A tryptophan in a loop of the target, a RusA family crossover junction endodeoxyribonuclease from Nitrobacteraceae, was the most distinctive residue of the site. Nearby lay a second loop presenting a proline and a valine, with charged side chains around the edges. The binder was a nanobody, numbered here sequentially along its chain. All structures and binding effects were computed, not measured.

Target sequence: MTFPVEIRIDETPVSLQARAESKANWKDRVRRAVDQTLDLSGWATESPVAVTIFYFPDGPMIGDVDNIVKLILDGMKPRVYVDDAQVYRVVAQKFEPDEPSEFTNPTESLAAAIDADRPMVYIRIDSRSTQELQ

Starting nanobody: EVQLVESGGGLVQAGGSLRLSCAASGFTVSDNTNYWYRQAPGKEREWVAAIMSDGSTYYADSVKGRFTISRDNSKNTVYLQMNSLKPEDTAVYYCNVAKRIGRRPFRFYWGQGTQVTVSS

Backbone model:
């Protein structure tokens, strides 16, 4: 697969504190978004990965931003990476509608997420070689 | 040494069934994530199914409902049951394991592949 992998989901992310059925349905939605985004060719990366999660709610976010992380990471398995041990960094940030934000040189995918109707979840997965670890 | 040996491929008519086996040695299948991939002539290798160490299974949309990945821990073997086969399922099928090696998070090991041919 080619990195970065960028995924957009036009739904409100489900908190780790939610009911089991809601969590299962959201995890399946994330997996479907991964499958739709990835080229079917290739295989999961052996490399360490960094995951960036930008959440654009349609109003003030209910709940804590860190509670949306785990289910999104679970949805990346086993297509993007094999195990959570490969994730060396997670960035999770909310961007509520009334908050100023500025993105320098966004990719086409991030620009589309910024401009899309809310709610919107943008997920980016970067891979790095072990030679880049100092 | 990690080894994976696929078997069970062959020629089958559309609508038929086949069961592929992946006999593993040098690691325990239930401790690792095992994958099935396939490669049709002139195409890149594509993902088909996975079984994780906790027993969770996942499938590509094109095979969901028709294929079943499973394992038999007493035989250290991973299976792919393929039902309702279509001509587009024609490919070489590879099993794969992602195994942790020393300081690296994971390393992929591949079998030699087994040919599946579905005639219309």
């Amino acid at each position: 697969m080619t990195f970065p992998v960028e995924i957009r989901i036009d739904e409100t992310p489900v908190s780790l504190q939610a009911r089991a059925e809601s969590k299962a349905n959201w995890k399946d939605r994330v997996r479907r978004a991964v499958d739709q985004t990835l080229d079917l060719s290739g295989w999961a990366t052996e490399s360490p990965v960094a995951v960036t999660i930008f959440y654009f709610p349609d109003g003030p976010m209910i709940g804590d931003v860190d509670n949306i992380v785990k289910l999104i990471l679970d949805g990346m398995k086993p297509r993007v990476y094999v195990d959570d041990a490969q994730v060396y960094r997670v960035v999770a940030q909310k961007f509520e509608p009334d908050e100023p934000s500025e993105f320098t040189n966004p990719t086409e995918s991030l620009a589309a997420a910024i401009d899309a109707d809310r709610p919107m979840v943008y997920i980016r997965i970067d891979s790095r070689s072990t030679q880049e670890l100092q | 040494e990690v080894q994976l040996v696929e078997s069970g491929g062959g020629l089958v008519q559309a609508g038929g069934s086949l069961r592929l086996s992946c006999a593993a040695s040098g690691f325990t299948v239930s401790d690792n994530t095992n994958y099935w991939y396939r490669q049709a002539p002139g195409k890149e290798r594509e993902w088909v199914a996975a079984i994780m160490s906790d027993g969770s299974t996942y499938y590509a949309d094109s095979v969901k409902g028709r294929f079943t990945i499973s394992r038999d821990n007493s035989k250290n073997t991973v299976y792919l049951q393929m039902n309702s086969l279509k001509p587009e399922d024609t490919a070489v099928y590879y099993c794969n394991v992602a195994k942790r090696i020393g300081r690296r998070p994971f390393r992929f090991y591949w079998g030699q592949g087994t040919q599946v041919t579905v005639s219309s």

In the starting model, that tryptophan, target W43, lay against nanobody framework residues Y37, R45 and W110, and against F108 of CDR3. Target P78 was covered by the nanobody's Y35, A50 and Y58, and target V82 by its T33, A98, F106 and F108. Each round made substitutions in the baseline, the best nanobody up to that point.

Round 1 combined M52E and Y58F in CDR2 with F108H in CDR3. M52 had touched target K77, Y58 had rested on target R31 and P78 with a hydrogen bond to the arginine, and F108 had contacted target W43, A44, E46 and V82. The set was predicted to improve binding and became the baseline. H108 kept target W43 and E46, left V82, and hydrogen-bonded to the A44 backbone, which a phenyl ring cannot do. Its neighbour R107 gained a salt bridge to target E46. F58 kept its packing without the hydrogen bond, and E52 lay on target P78. The new polar contacts in CDR3 were a plausible source of the gain, though this round could not separate the substitutions.

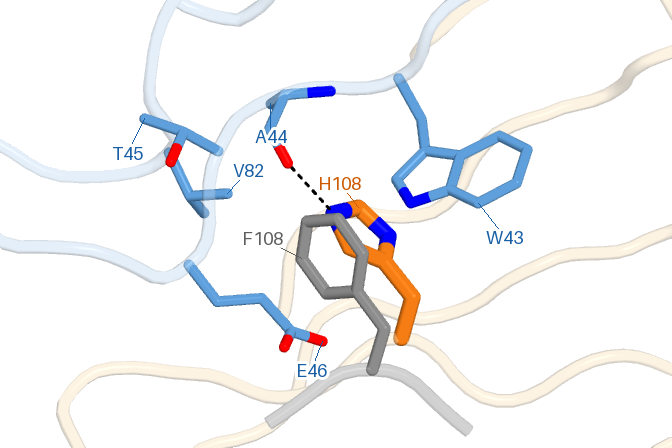
F108H, with the old side chain in gray, the new one in orange, and target W43, A44, T45, E46 and V82 in blue. Dashes in these pictures mark polar contacts in a single prediction; the text counts only contacts that most of the models share.

Round 2 tried E52F, replacing the glutamate that lay on target P78. The variant was far inferior by the score and was dropped. It could not be placed reliably on the target, so there were no contacts to interpret. An aromatic ring often stacks well on proline, but here it may have been too broad and rigid for the space.

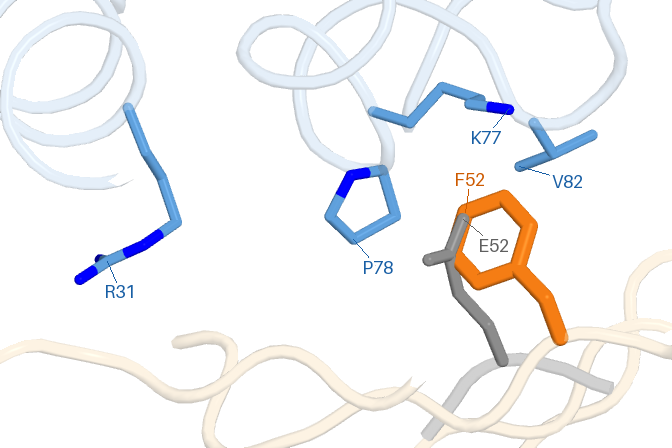
E52F beside target R31, K77, P78 and V82.

Round 3 brought together T33D in CDR1 with F106H and H108Y in CDR3. T33 had only grazed target P78 and V82, F106 had covered target V82, D83 and Q86, and H108 had held the loop carrying target W43. The combination was predicted to be severely damaging and was not kept. No dependable binding mode emerged. A carboxylate beside a nonpolar patch, a more polar ring at 106 and the loss of the histidine could each have contributed.

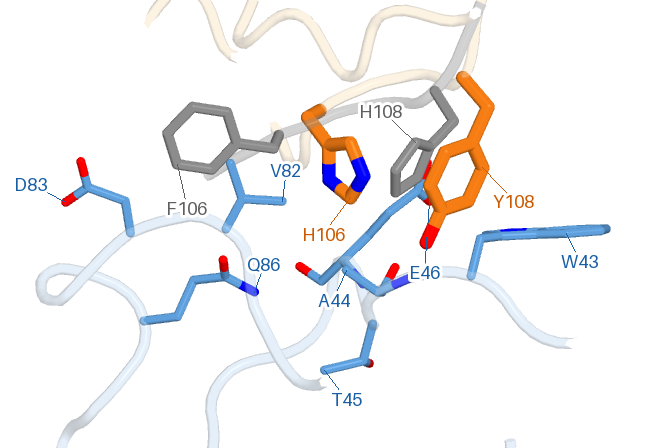
H108Y and F106H, overlaid on the earlier design's pose, with target W43, A44, E46, V82, D83 and Q86.

In round 4 the substitutions were Y35R, Y59R and F106V. Y35, in CDR1, had sat against target P78 and hydrogen-bonded to its backbone, Y59 in CDR2 had no steady partner, and F106 had lain across target V82, D83 and Q86. Together they were predicted to impair binding greatly, and the baseline stood. The model of the complex was uncertain. Stripping two aromatic rings from the same target loop seemed the likeliest cause, though neither loss was tested alone.

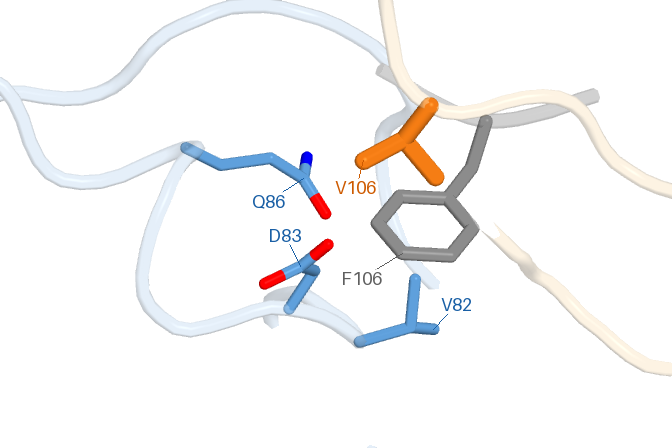
F106V with target V82, D83 and Q86.

Round 5 made the single substitution A98W at the base of CDR3, where the alanine methyl touched target V82. By the score this was much inferior, so alanine stayed. The nanobody no longer had a well-defined position, and I suspect an indole could not fit where a methyl already reached the target.

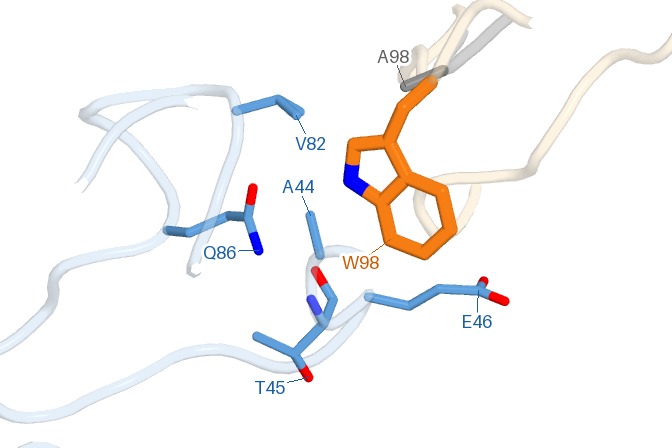
A98W among target A44, T45, E46, V82 and Q86.

Round 6 tested E52Y, F106L and H108Y. The outgoing glutamate had contacted target P78, the phenylalanine target V82, D83 and Q86, and the histidine target W43, A44 and E46. Binding was predicted to be heavily impaired, and the variant was set aside. It gave no trustworthy pose. Tyrosine at 52 recalled the phenylalanine of round 2, but either CDR3 change might also have been costly.

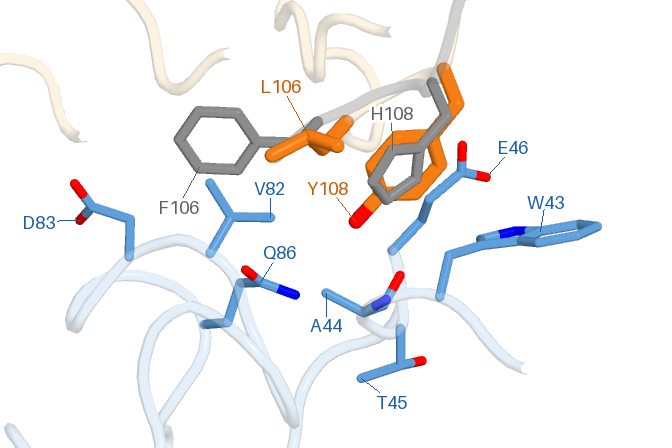
H108Y and F106L, superimposed on the earlier design's pose, near target W43, A44, E46, V82, D83 and Q86.

Round 7 joined F58Y to R107T and H108R. F58 had rested on target R31 and P78, R107 had paired with target E46, and H108 had bonded to the backbone of target A44. This variant was far inferior by the score and went no further. Its placement was unresolved. The threonine could not have preserved the salt bridge, and an arginine one position along may have been no substitute.

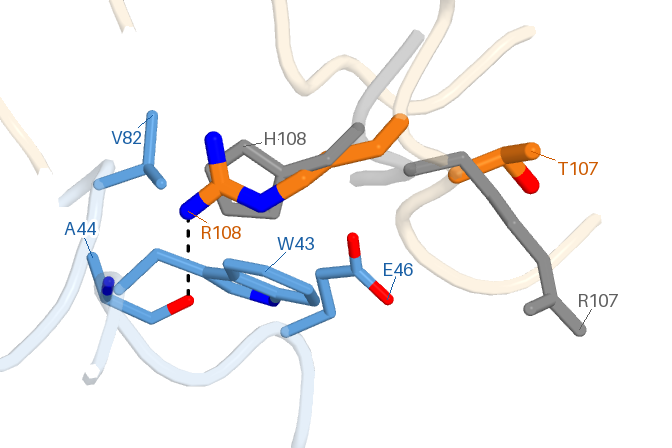
H108R and R107T with target W43, A44, E46 and V82.

Round 8 examined H108R alone, exchanging the ring that sat against target W43 and E46. It was predicted to be strongly damaging, and histidine was retained. Again no reliable complex was obtained. This substitution could by itself have accounted for round 7, and it suggested that a compact ring suited the position better than a long cation, despite the nearby target glutamate.

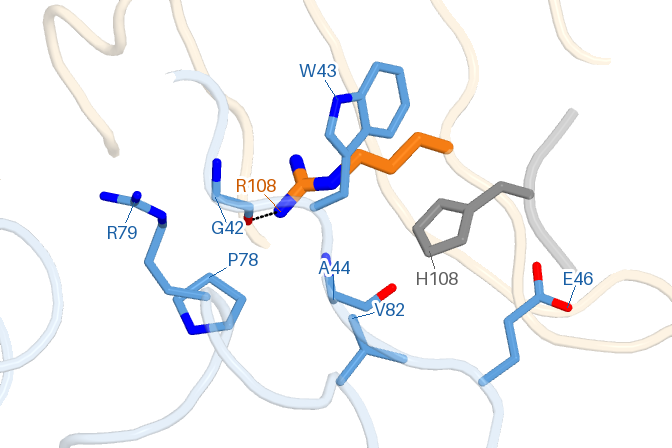
H108R amid target G42, W43, A44, E46, P78, R79 and V82.

Round 9 applied E52M, returning the glutamate on target P78 to the starting residue. The change was predicted to be advantageous and was carried forward. M52 touched both K77 and P78 of the target, and H108 now also packed against target A44. A flexible, nonpolar chain probably suited the proline better than a carboxylate did, while fitting where a ring could not. The gain in round 1 therefore seemed to have come despite M52E, and the baseline now differed from the start only by Y58F and F108H.

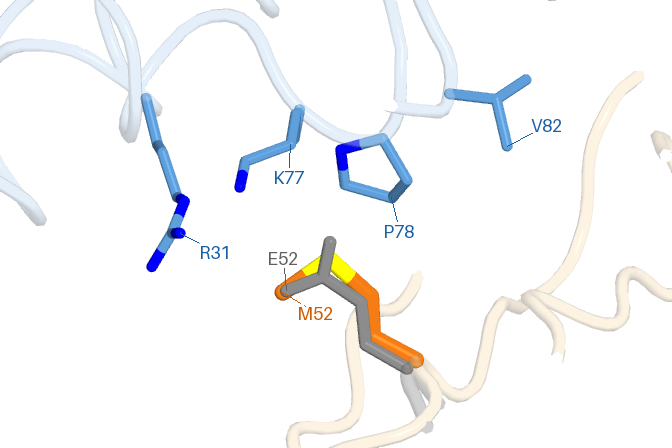
E52M next to target R31, K77, P78 and V82.

Round 10 introduced F58I, where the ring had lain on target R31 and P78. Isoleucine was predicted to be tolerated, with essentially no change, so the baseline kept F58. I58 held both partners and reached target R79, while M52 lost target K77 and H108 its packing on target A44. Hydrophobic bulk appeared sufficient here, aromatic or not.

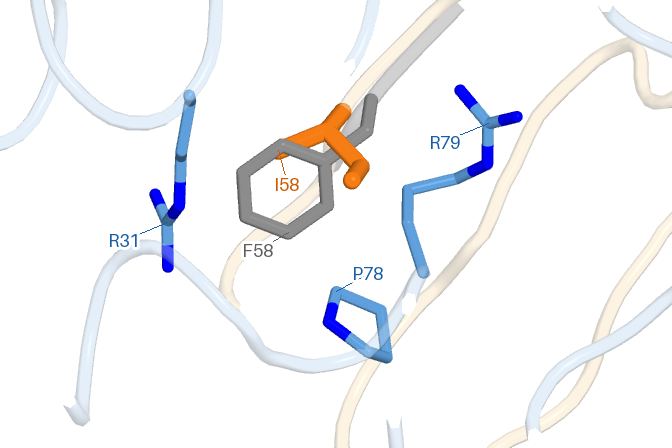
F58I against target R31, P78 and R79.

Round 11 turned to R107I in CDR3. In the current baseline the arginine only brushed target E46. The substitution was predicted to impair binding sharply and was rejected. I107 made equally marginal contact. Elsewhere Y37 gained a hydrogen bond to the backbone of target G42, P105 met target E46, and H108 stopped packing on target A44. These shifts did not explain so large a loss, although a positive charge can attract a glutamate without close contact.

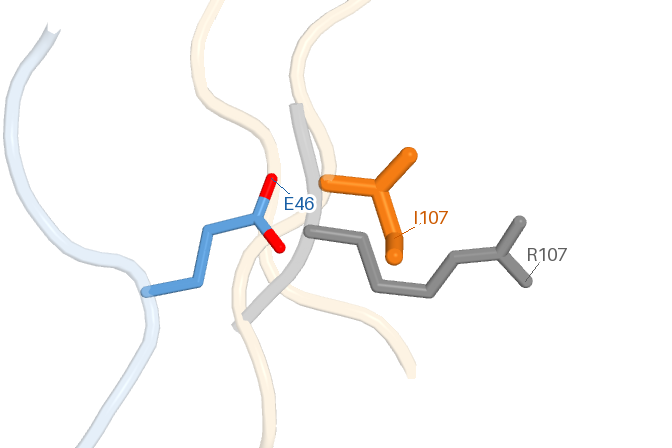
R107I and target E46.

Round 12 comprised S30G, F58Y and H108F. S30, in CDR1, had no consistent contact, F58 had touched target R31 and P78, and H108 had engaged target W43, A44 and E46. The result was markedly inferior by the score, leaving the baseline unchanged. This was the starting sequence plus S30G, and the starting contacts largely returned. Y58 hydrogen-bonded to target R31, F108 reached target V82 but lacked the bond to A44, and nanobody D61 sat near the like-charged target D35. That supported the value of F58 and H108 as a pair, although a cost from the glycine could not be excluded.

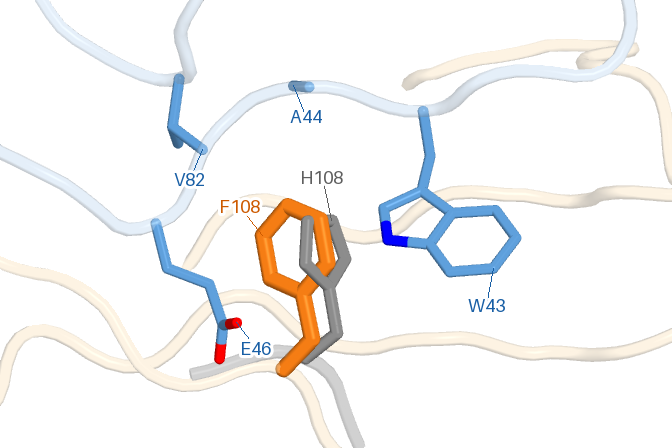
H108F with target W43, A44, E46 and V82.

Round 13 grouped F58I, A98L and R107N. F58 had covered target R31 and P78, A98 had met target V82, and R107 had skimmed target E46. The trio was predicted to be very damaging and was discarded. L98 extended to target A44 and E46 as well as V82, I58 traded target R31 for R79, and N107 hardly reached target E46. Since F58I alone had been neutral, crowding at 98 or the lost charge at 107 was the more likely cause.

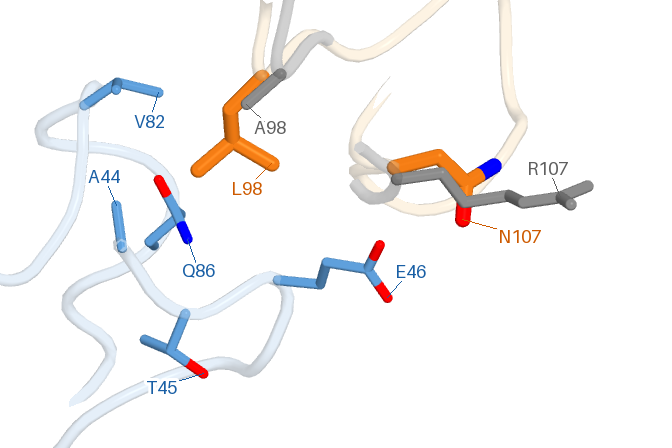
A98L and R107N near target A44, T45, E46, V82 and Q86.

Round 14 tried R107M, again replacing the arginine at the fringe of target E46. Methionine was far inferior by the score and was not adopted. It scarcely touched that glutamate, while A50 gained contact with target P78 and H108 lost its packing on target A44. A long, flexible chain without the charge was apparently not enough.

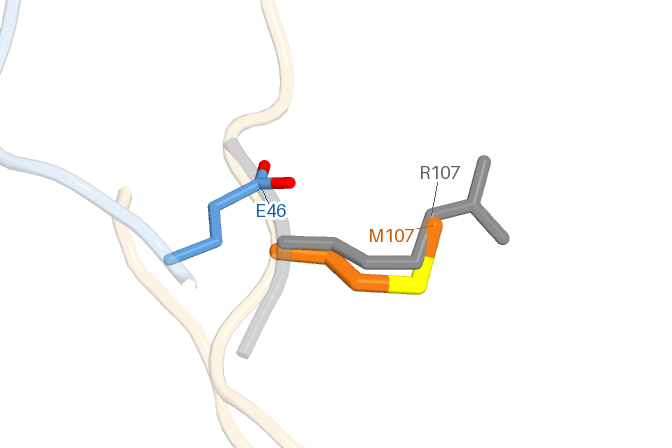
R107M beside target E46.

In round 15, R107V put a short, branched side chain in place of the same glancing contact with target E46. A large impairment of binding was predicted, and arginine remained. V107 stayed peripheral, and as with isoleucine, Y37 bonded to the backbone of target G42 and P105 met target E46. This time H108 kept its packing on target A44, so that loss could not be the common cause. Every replacement at 107 had removed the positive charge, which pointed to electrostatics, or perhaps to an effect on the shape of CDR3.

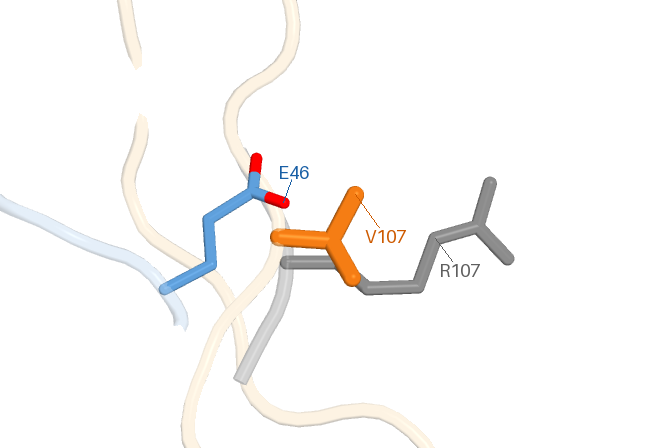
R107V alongside target E46.

Round 16 made P105Y, at a CDR3 proline with no steady contact on the target. The variant was superior by the score and became the baseline. Y105 lay against target S47 and P48. Around it, R104 gained packing on target P48 and A85, and R100 formed a salt bridge with target D83, while M52 left target K77 and H108 lost its packing on target A44. The ring added contact surface, and removing the proline's backbone constraint may have let the loop settle more closely on the target.

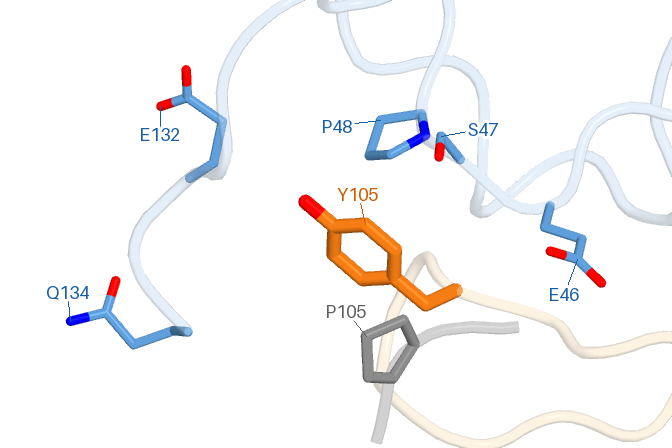
P105Y with target E46, S47, P48, E132 and Q134.

That design, carrying Y58F, P105Y and F108H, was the best of the run. It was predicted to bind far better than the starting nanobody, and its interface was modelled with confidence.

Final nanobody: EVQLVESGGGLVQAGGSLRLSCAASGFTVSDNTNYWYRQAPGKEREWVAAIMSDGSTFYADSVKGRFTISRDNSKNTVYLQMNSLKPEDTAVYYCNVAKRIGRRYFRHYWGQGTQVTVSS

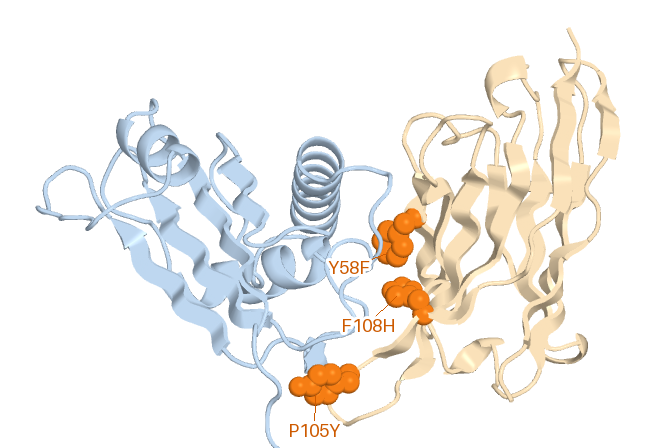
The whole final complex, with the target in pale blue, the nanobody in pale orange and the side chains that differ from the start as orange spheres.

Overall, the predictions favored a binder that gripped both target loops. Around target W43, they favored nanobody Y37 and W110 with a histidine at 108, able both to pack and to hydrogen-bond to the backbone of target A44. Framework E44, E46 and W47 held target L40 and S41, although no framework position was varied. Over target P78, the preferred arrangement was Y35 with its bond to the backbone, a flexible nonpolar residue at 52, and phenylalanine or isoleucine at 58. Target V82 was met by a small residue at 98 and by F106, which was only ever replaced alongside other substitutions. In the rest of CDR3, the predictions favored tyrosine at 105 against target S47 and P48, with R104 packed nearby, R100 paired with target D83, and arginine kept at 107 however slight its contact looked. The clearest things to avoid were phenylalanine at 52, tryptophan at 98, arginine at 108 and an uncharged side chain at 107.